# A Minibinder for the bS18 Alanine N-Acetyltransferase

The target was the Bacillota enzyme that acetylates the N-terminal alanine of ribosomal protein bS18.

Target sequence: MLLDDIDEVYDLETHCFPQPWSKATFISELEENHLAEYLVLRDGERILGYTGTWIILDEAHITTLAITPELRQRGLGETLLKALMHLAAKKGVVKYTLEVRVSNYPARKLYEKCGFVVKGIRKKYYRDEDAYIMWKDLI

Starting binder, 66 residues: MNRREIYELEADGQVVRLEVVYPDDPDVPPYVSIVEMSSEKLSEEAREAVKEVVRPEIDELKRRRR

In silico complex, binder last:
């Protein structure tokens, strides 16, 4: 992900999430945050999705995974998540974690396919819903 | 002016320096701007101390999308 991508990423963010991150958040994550890594998925000039993580030593905390709504459930989310985990593994990461809405069966199924396991629940982590805490350990 | 907190951790002759930045803009979450390490092979105590500084800031970023 580059600064020149942010306008298109922000547009996609507003279509994917009811409470989107600000454009300033994306700029800060790219330019200022030394722990953050972000990838985009492209088809030519068009951004189809993006993902990001904070890497803390041997732990990666996946902060976002978004695919354009029109192309969901076609394996693009898996492709992008695997690319992010591969990048993190090269930096010495052996543990991955994320949160997902308990009702989000498609996302949960994707994470399970990638080797994530539900390890706990955060009560009212989302305003209207609990979150599953999922982990993937390589060791 | 952004508020900055510096965490300097020292264990077994190893030094880790973190800077956590709290932006003036309320729409921008805290972030880590500087990481300096004297060695890539930190002790377990030093590694856990680093994670404890950073985990709450990750939760703050994630919370802003809820």
């Amino acid at each position: 992900m580059l600064l020149d991508d942010i306008d298109e990423v922000y547009d996609l963010e507003t279509h994917c999430f009811p409470q989107p991150w600000s454009k300033a958040t994306f700029i800060s994550e790219l330019e200022e945050n030394h722990l953050a890594e972000y990838l985009v998925l492209r088809d030519g000039e068009r951004i189809l999705g993006y993902t990001g993580t904070w890497i803390i030593l041997d732990e990666a905390h996946i902060t976002t995974l978004a695919i354009t709504p029109e192309l969901r459930q076609r394996g693009l989310g898996e492709t992008l998540l695997k690319a992010l985990m591969h990048l993190a593994a090269k930096k010495g990461v052996v543990k991955y974690t994320l949160e997902v809405r308990v009702s989000n069966y498609p996302a949960r199924k994707l994470y399970e396919k990638c080797g994530f396991v539900v390890k706990g629940i955060r009560k009212k982590y989302y305003r209207d819903e609990d979150a599953y805490i999922m982990w993937k350990d390589l060791i | 002016m952004n508020r900055r907190e510096i965490y300097e951790l020292e264990a077994d002759g190893q030094v880790v320096r973190l800077e956590v930045v709290y932006p003036d803009d309320p729409d921008v979450p805290p972030y880590v701007s500087i990481v300096e390490m004297s060695s890539e092979k930190l002790s377990e105590e030093a590694r856990e101390a680093v994670k404890e500084v950073v985990r709450p800031e990750i939760d703050e970023l994630k919370r802003r999308r809820r």

The target's site combined hydrophobic residues (W21, L35, W54, I56, L57), acidic residues (E13, E32, D58, E59, E99) and a loop bearing Y125. The binder met it with a helix, a strand and adjoining loops.

All structures and binding effects described here came from computational prediction, not laboratory measurement. Each variant was made from the template, the best design up to that point, and only improvements were carried forward.

## 1. R63Q

R63, in the binder's helix, only grazed target Y125. The predicted effect of R63Q on binding was neutral. Glutamine rested against Y125 and hydrogen-bonded to its backbone, without evident benefit.

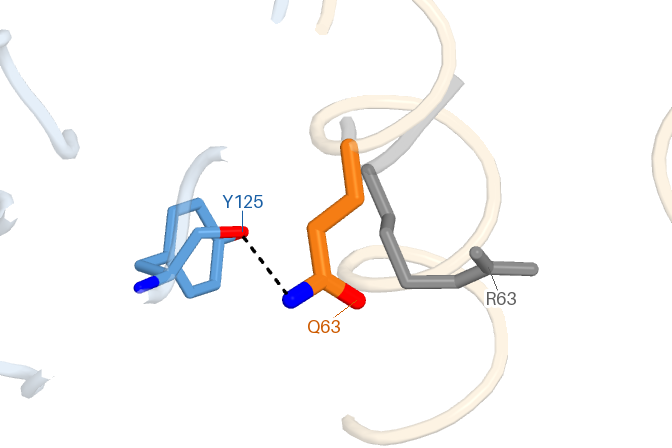
R63Q beside target Y125, with the old side chain gray, the new one orange and target residues blue. These views use one predicted model apiece and draw its polar contacts as dashes; some don't hold up in repeat predictions, and the text doesn't count them.

## 2. V50P

The binder's helical V50 lay against target L57. The V50P variant was predicted to perform far worse than the template, and no reliable bound arrangement emerged. Proline lacks an amide hydrogen and probably disrupted the helix.

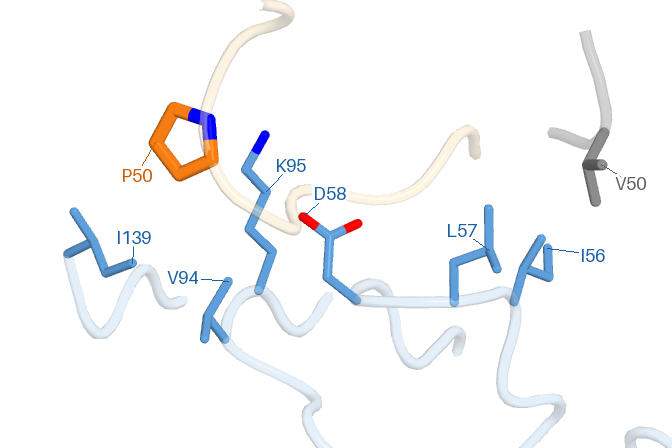
V50P, laid onto the template's pose, near target I56, L57 and D58.

## 3. R55L+I58K

In the binder's helix, R55 formed a salt bridge with target E59, and I58 touched target W54, I56 and H61. The computed verdict on R55L+I58K was strongly detrimental, leaving no dependable pose. Burying lysine's charge against a hydrophobic surface was a plausible cause, though the replacements were not tested separately.

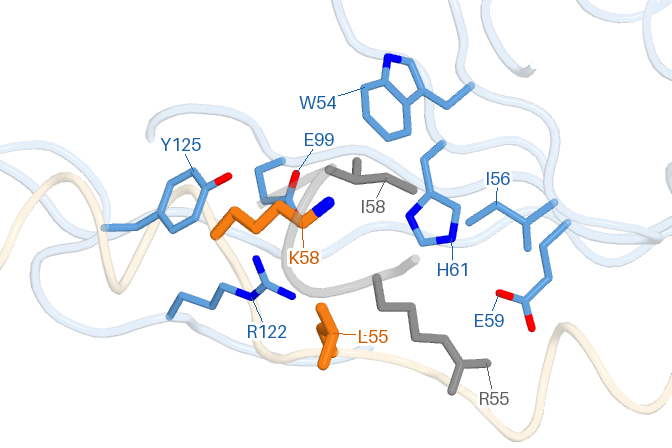
R55L+I58K, laid onto the template's pose, near target W54, I56, E59 and H61.

## 4. K62L+R66Q

The binder's helical K62 touched target T63 and Y125 and paired with E99. Its terminal R66 lay against target Y125 and Y126 and made a backbone hydrogen bond to Q19. The predicted call for K62L+R66Q was a gain, making this the template.

Leucine kept the T63 and Y125 contacts without the salt bridge, while glutamine touched target Y126 and bonded to the R127 backbone. Nonpolar packing may have sufficed at position 62, but neither replacement could be credited alone.

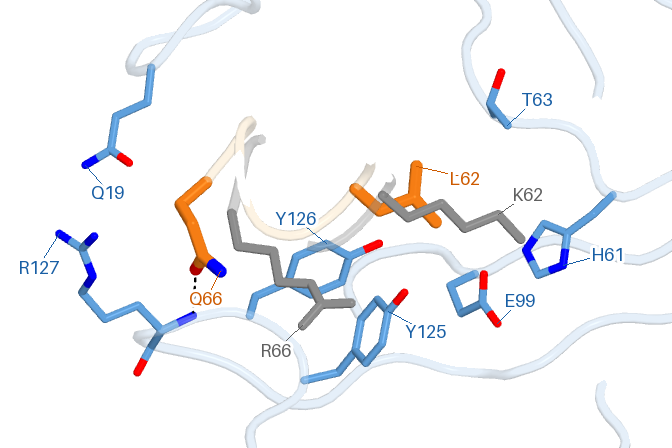
K62L+R66Q among target T63, E99, Y125, Y126 and R127.

## 5. S33N

S33, on the binder's third strand, scarcely reached target H34. The S33N variant performed far better in the model and became the template. Asparagine lay against H34 and hydrogen-bonded to the backbone of target E32 and H34. Its longer, neutral amide probably reached partners that serine could not.

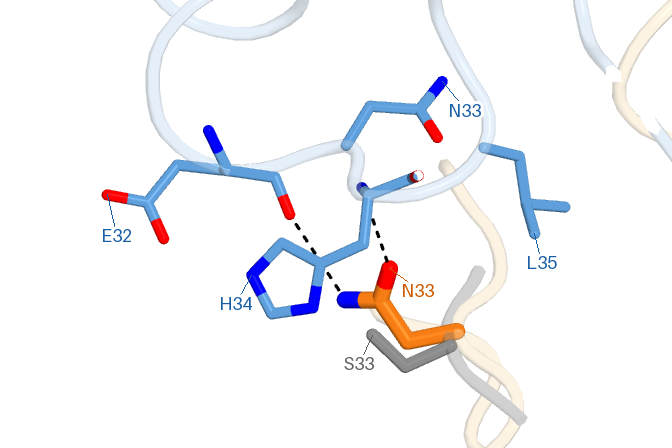
S33N beside target E32, N33, H34 and L35.

## 6. N33D+I34M

Binder N33 bonded to the backbone of target E32 and H34, and its neighbor I34 touched target L35 and L57. The computed verdict on N33D+I34M was strongly detrimental.

Aspartate lost those bonds and brought negative charge near E32, while methionine held no stable contact. Either loss could have been responsible.

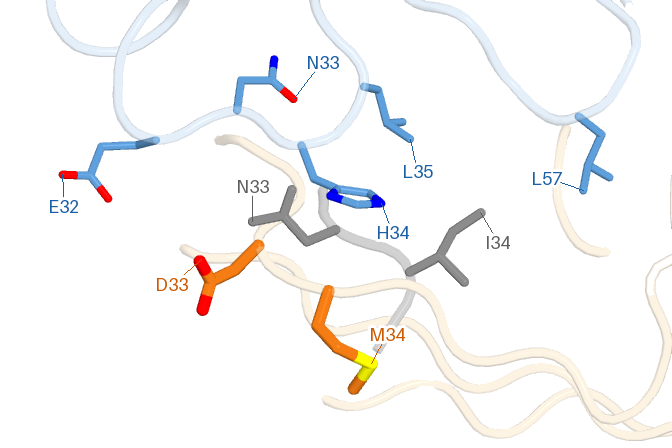
N33D+I34M near target E32, H34, L35 and L57.

## 7. Y31F+E40P+R47K

The binder's strand residue Y31 touched target E32 and N33, its loop residue E40 had no lasting contact, and its helical R47 touched target L57 and paired with D58. The predicted call for Y31F+E40P+R47K was a gain, and it became the template.

Phenylalanine additionally reached target W54, lysine preserved the salt bridge, and proline stayed off the interface. Better aromatic packing or a stiffer loop might have helped, but their contributions were not separated.

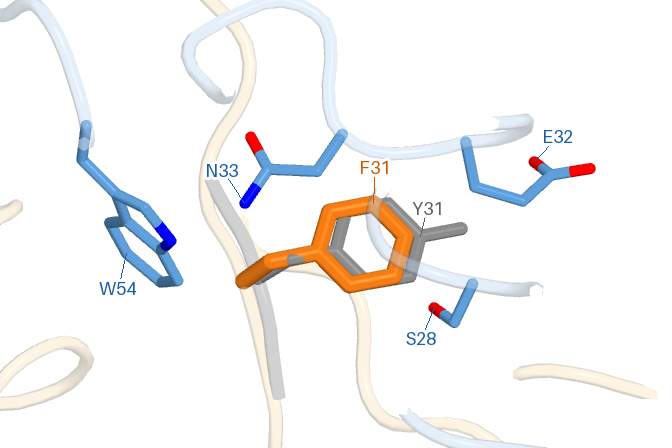
Y31F near target S28, E32, N33 and W54.

## 8. R65W

R65, near the binder's C-terminus, paired with target E13, lay against F17 and W21, and hydrogen-bonded to T64 and the T63 backbone. The R65W variant was predicted to perform worse than the template.

Tryptophan retained only the W21 contact. This pocket apparently favored arginine's combination of long reach, positive charge and hydrogen-bond donors over aromatic bulk.

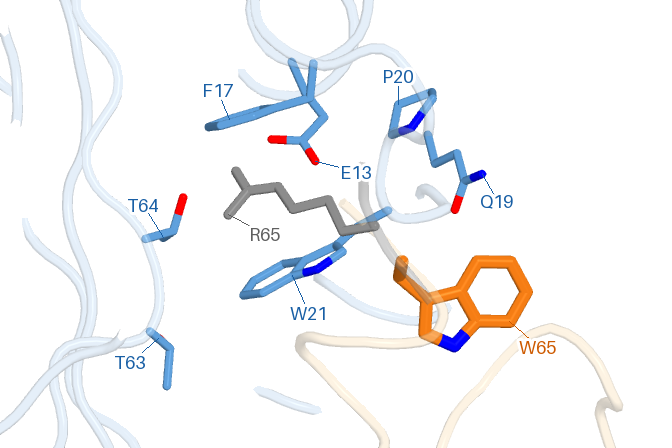
R65W among target E13, F17, W21, T63 and T64.

## 9. R55Y

Binder R55 formed a salt bridge with target E59. The computed verdict on R55Y was inconsequential. Tyrosine hydrogen-bonded to E59 and touched target I56, suggesting that other contacts could stand in for the charge pair.

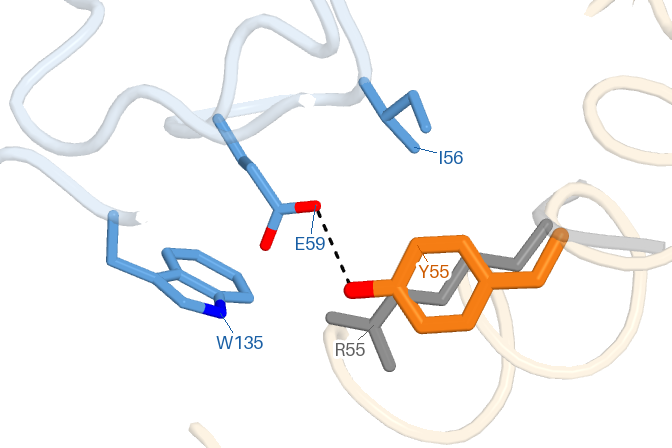
R55Y near target I56, E59 and W135.

## 10. V28I

The binder's loop residue V28 rested on target A24 and T25. The predicted call for V28I was no change. Isoleucine kept A24 and exchanged T25 for target S28, apparently an even trade.

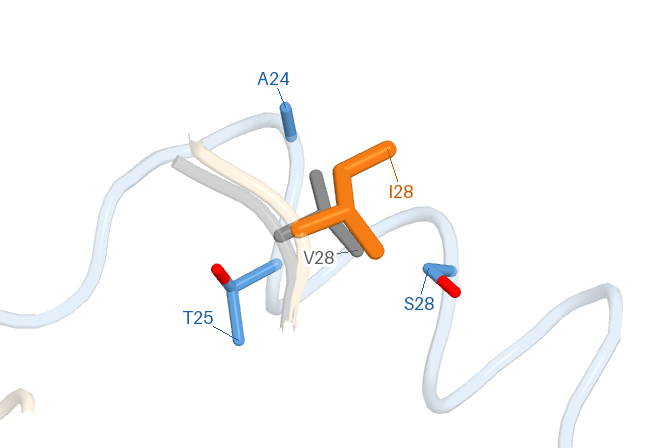
V28I against target A24, T25 and S28.

## 11. V50I

Binder V50 sat against target L57. The V50I variant performed worse than the template in the model.

Isoleucine still touched L57, but binder I34 lost its contact with that residue, and binder K47 no longer packed against target D58. The extra carbon may have crowded a snug cluster.

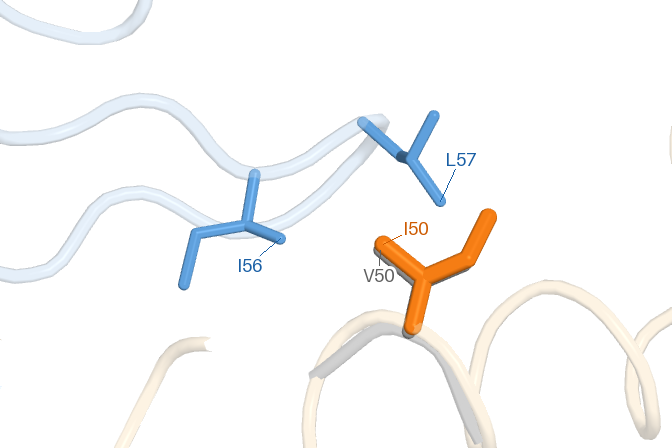
V50I beside target I56 and L57.

## 12. K51R+L62G

In the binder's helix, K51 paired with target D58 and E59 and touched I56, though it lay near positively charged K95. Binder L62 touched target T63 and Y125. The computed verdict on K51R+L62G was detrimental.

Arginine kept the salt bridges but lost I56, and glycine only brushed target Y125 and Y126. Lost packing and glycine's poor helix propensity offered a likely, though unisolated, explanation.

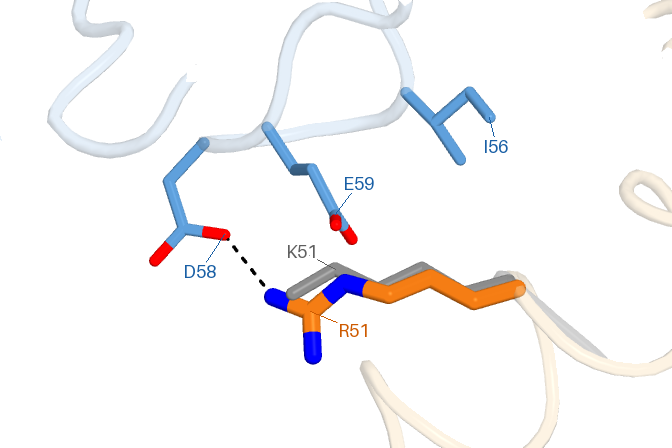
K51R near target I56, D58 and E59.

## 13. N33V+A49L+L61F

Binder N33 bonded to the target backbone at E32 and H34. In the binder's helix, A49 had no persistent contact, while L61 touched target W21, W54 and T63 and made a backbone hydrogen bond to W21. The predicted call for N33V+A49L+L61F was a large loss.

Valine touched H34 without the hydrogen bonds, and L49 stayed clear of the target. Phenylalanine additionally reached target T25 and E29 but lost the W21 bond. The missing amide fitted the earlier results at position 33, although crowding by phenylalanine could also have contributed.

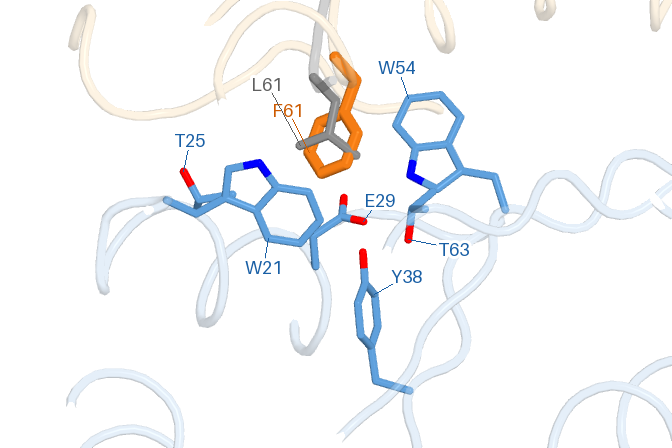
L61F among target W21, T25, E29, W54 and T63.

## 14. E10K+R63Q

E10, on the binder's first strand, made no sustained contact, and binder R63 skimmed target Y125. The E10K+R63Q variant was predicted to perform on par with the template. Lysine remained off the interface, and glutamine again bonded to the Y125 backbone without apparent advantage.

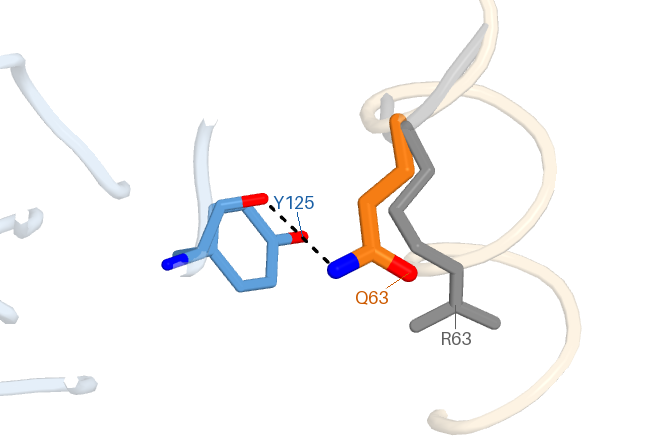
R63Q beside target Y125.

## 15. R63L

Binder R63 was only marginally in contact with target Y125. The computed verdict on R63L was inconsequential. Leucine settled against Y125 while binder L62 lost that contact, so one leucine may simply have substituted for the other.

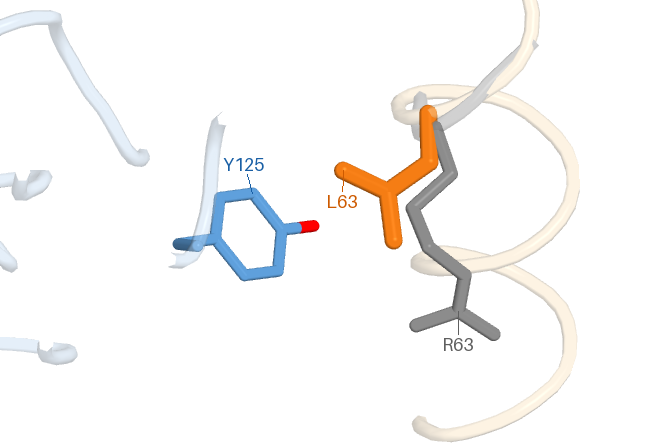
R63L next to target Y125.

## 16. D27E

The binder's loop residue D27 hydrogen-bonded through its backbone to target T25. The predicted call for D27E was no change. Glutamate kept the bond and added contact with target S22, consistent with a position that worked mainly through its backbone.

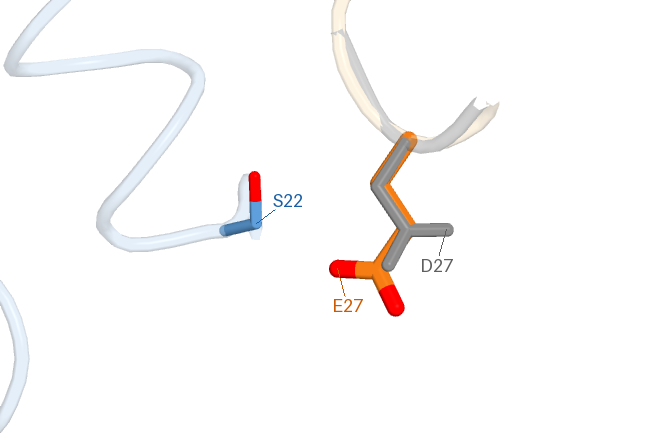
D27E beside target S22.

## 17. F31Y+L42M+Q66M

Binder F31 touched target E32, N33 and W54, and the binder's loop residue L42 touched target L57. Binder Q66 lay against target Q19, shared a backbone hydrogen bond with it, and bonded to R101. The F31Y+L42M+Q66M variant performed worse in the model.

Tyrosine and M42 kept the same partners. M66 retained a backbone bond to Q19 but lay against target Y125 and Y126 and gave up R101. That lost polar bond may have mattered, though no replacement was isolated.

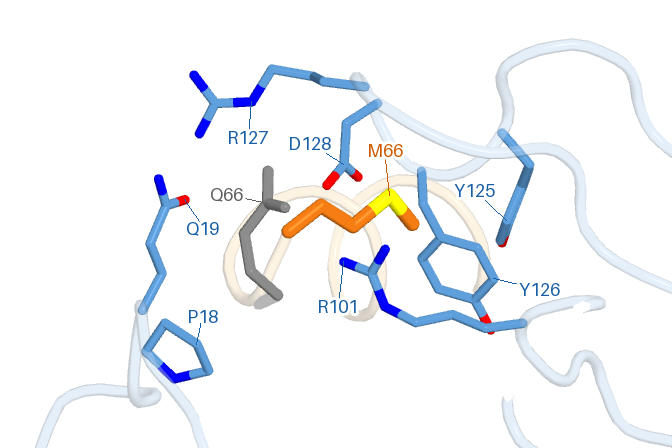
Q66M near target Q19, R101, Y125 and Y126.

## 18. K51M+L61D+R65Q

Binder K51 paired with target D58 and E59, binder L61 nestled against target W21, W54 and T63, and binder R65 paired with target E13. The computed verdict on K51M+L61D+R65Q was strongly detrimental, with no credible bound structure.

Removing the salt bridges while placing a carboxylate between tryptophans probably undermined several anchors at once.

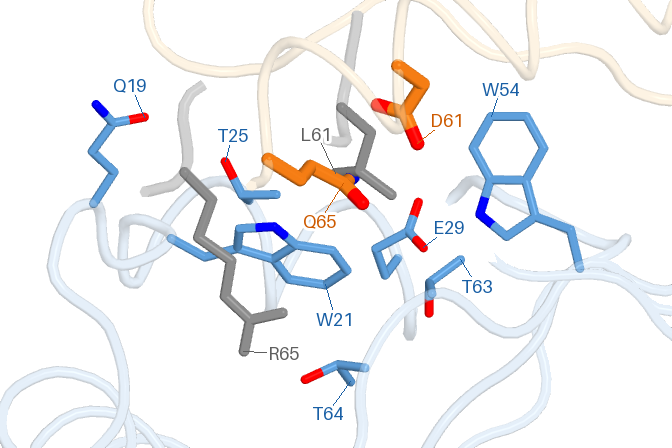
L61D+R65Q near target W21, W54, T63 and T64.

## 19. I58V+R64Y

In the binder's helix, I58 touched target W54 and H61, and R64 lightly brushed target Q19, P20 and W21. The predicted call for I58V+R64Y was no change. Valine kept isoleucine's partners and tyrosine remained peripheral, suggesting that a smaller hydrophobic residue sufficed at position 58.

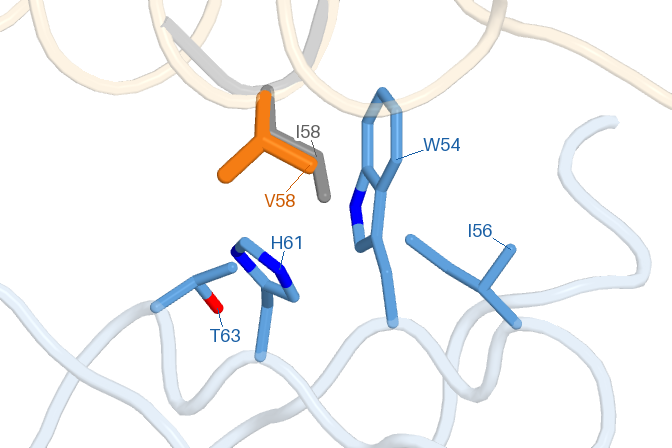
I58V near target W54, I56, H61 and T63.

## What the target favors

The best design was variant 7, combining Y31F+S33N+E40P+R47K+K62L+R66Q. It was predicted to bind far better than the starting design, with a confidently modelled interface.

Final sequence: MNRREIYELEADGQVVRLEVVYPDDPDVPPFVNIVEMSSPKLSEEAKEAVKEVVRPEIDELLRRRQ

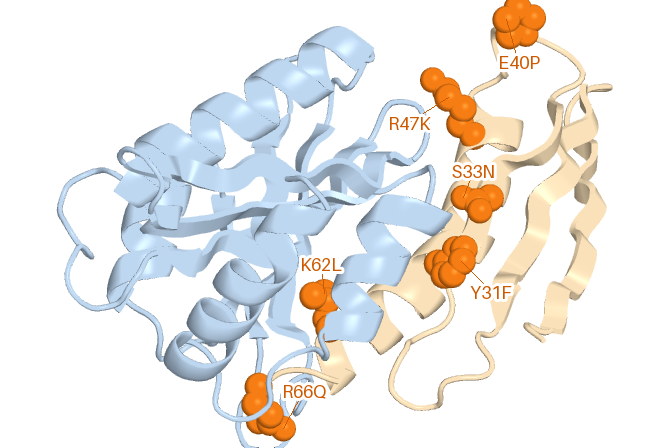
The final complex, with the target pale blue, the binder pale orange and side chains that differ from the start as orange spheres.

The predictions favored a neutral amide at binder position 33, bonding to the backbone of target E32 and H34. This was the only gain traced to a single replacement. They also favored arginine at binder position 65, facing target E13, T63 and T64. Binder K47 and K51 supplied positive charge opposite target D58 and E59.

Hydrophobic side chains carried much of the remaining modelled interface. Binder F31, V54, I58 and L61 surrounded target W54, binder I34, L42 and V50 covered target L57, and binder L62 met target T63 and Y125. Binder positions 27, 28, 55 and 63 tolerated the single replacements tried, and added contacts there brought no predicted benefit.

The predictions disfavored proline or isoleucine at binder position 50 and tryptophan at 65. Less certainly, because these came in combinations, they argued against charge at 58 or 61, glycine at 62, aspartate or valine at 33, and methionine at 34 or 66.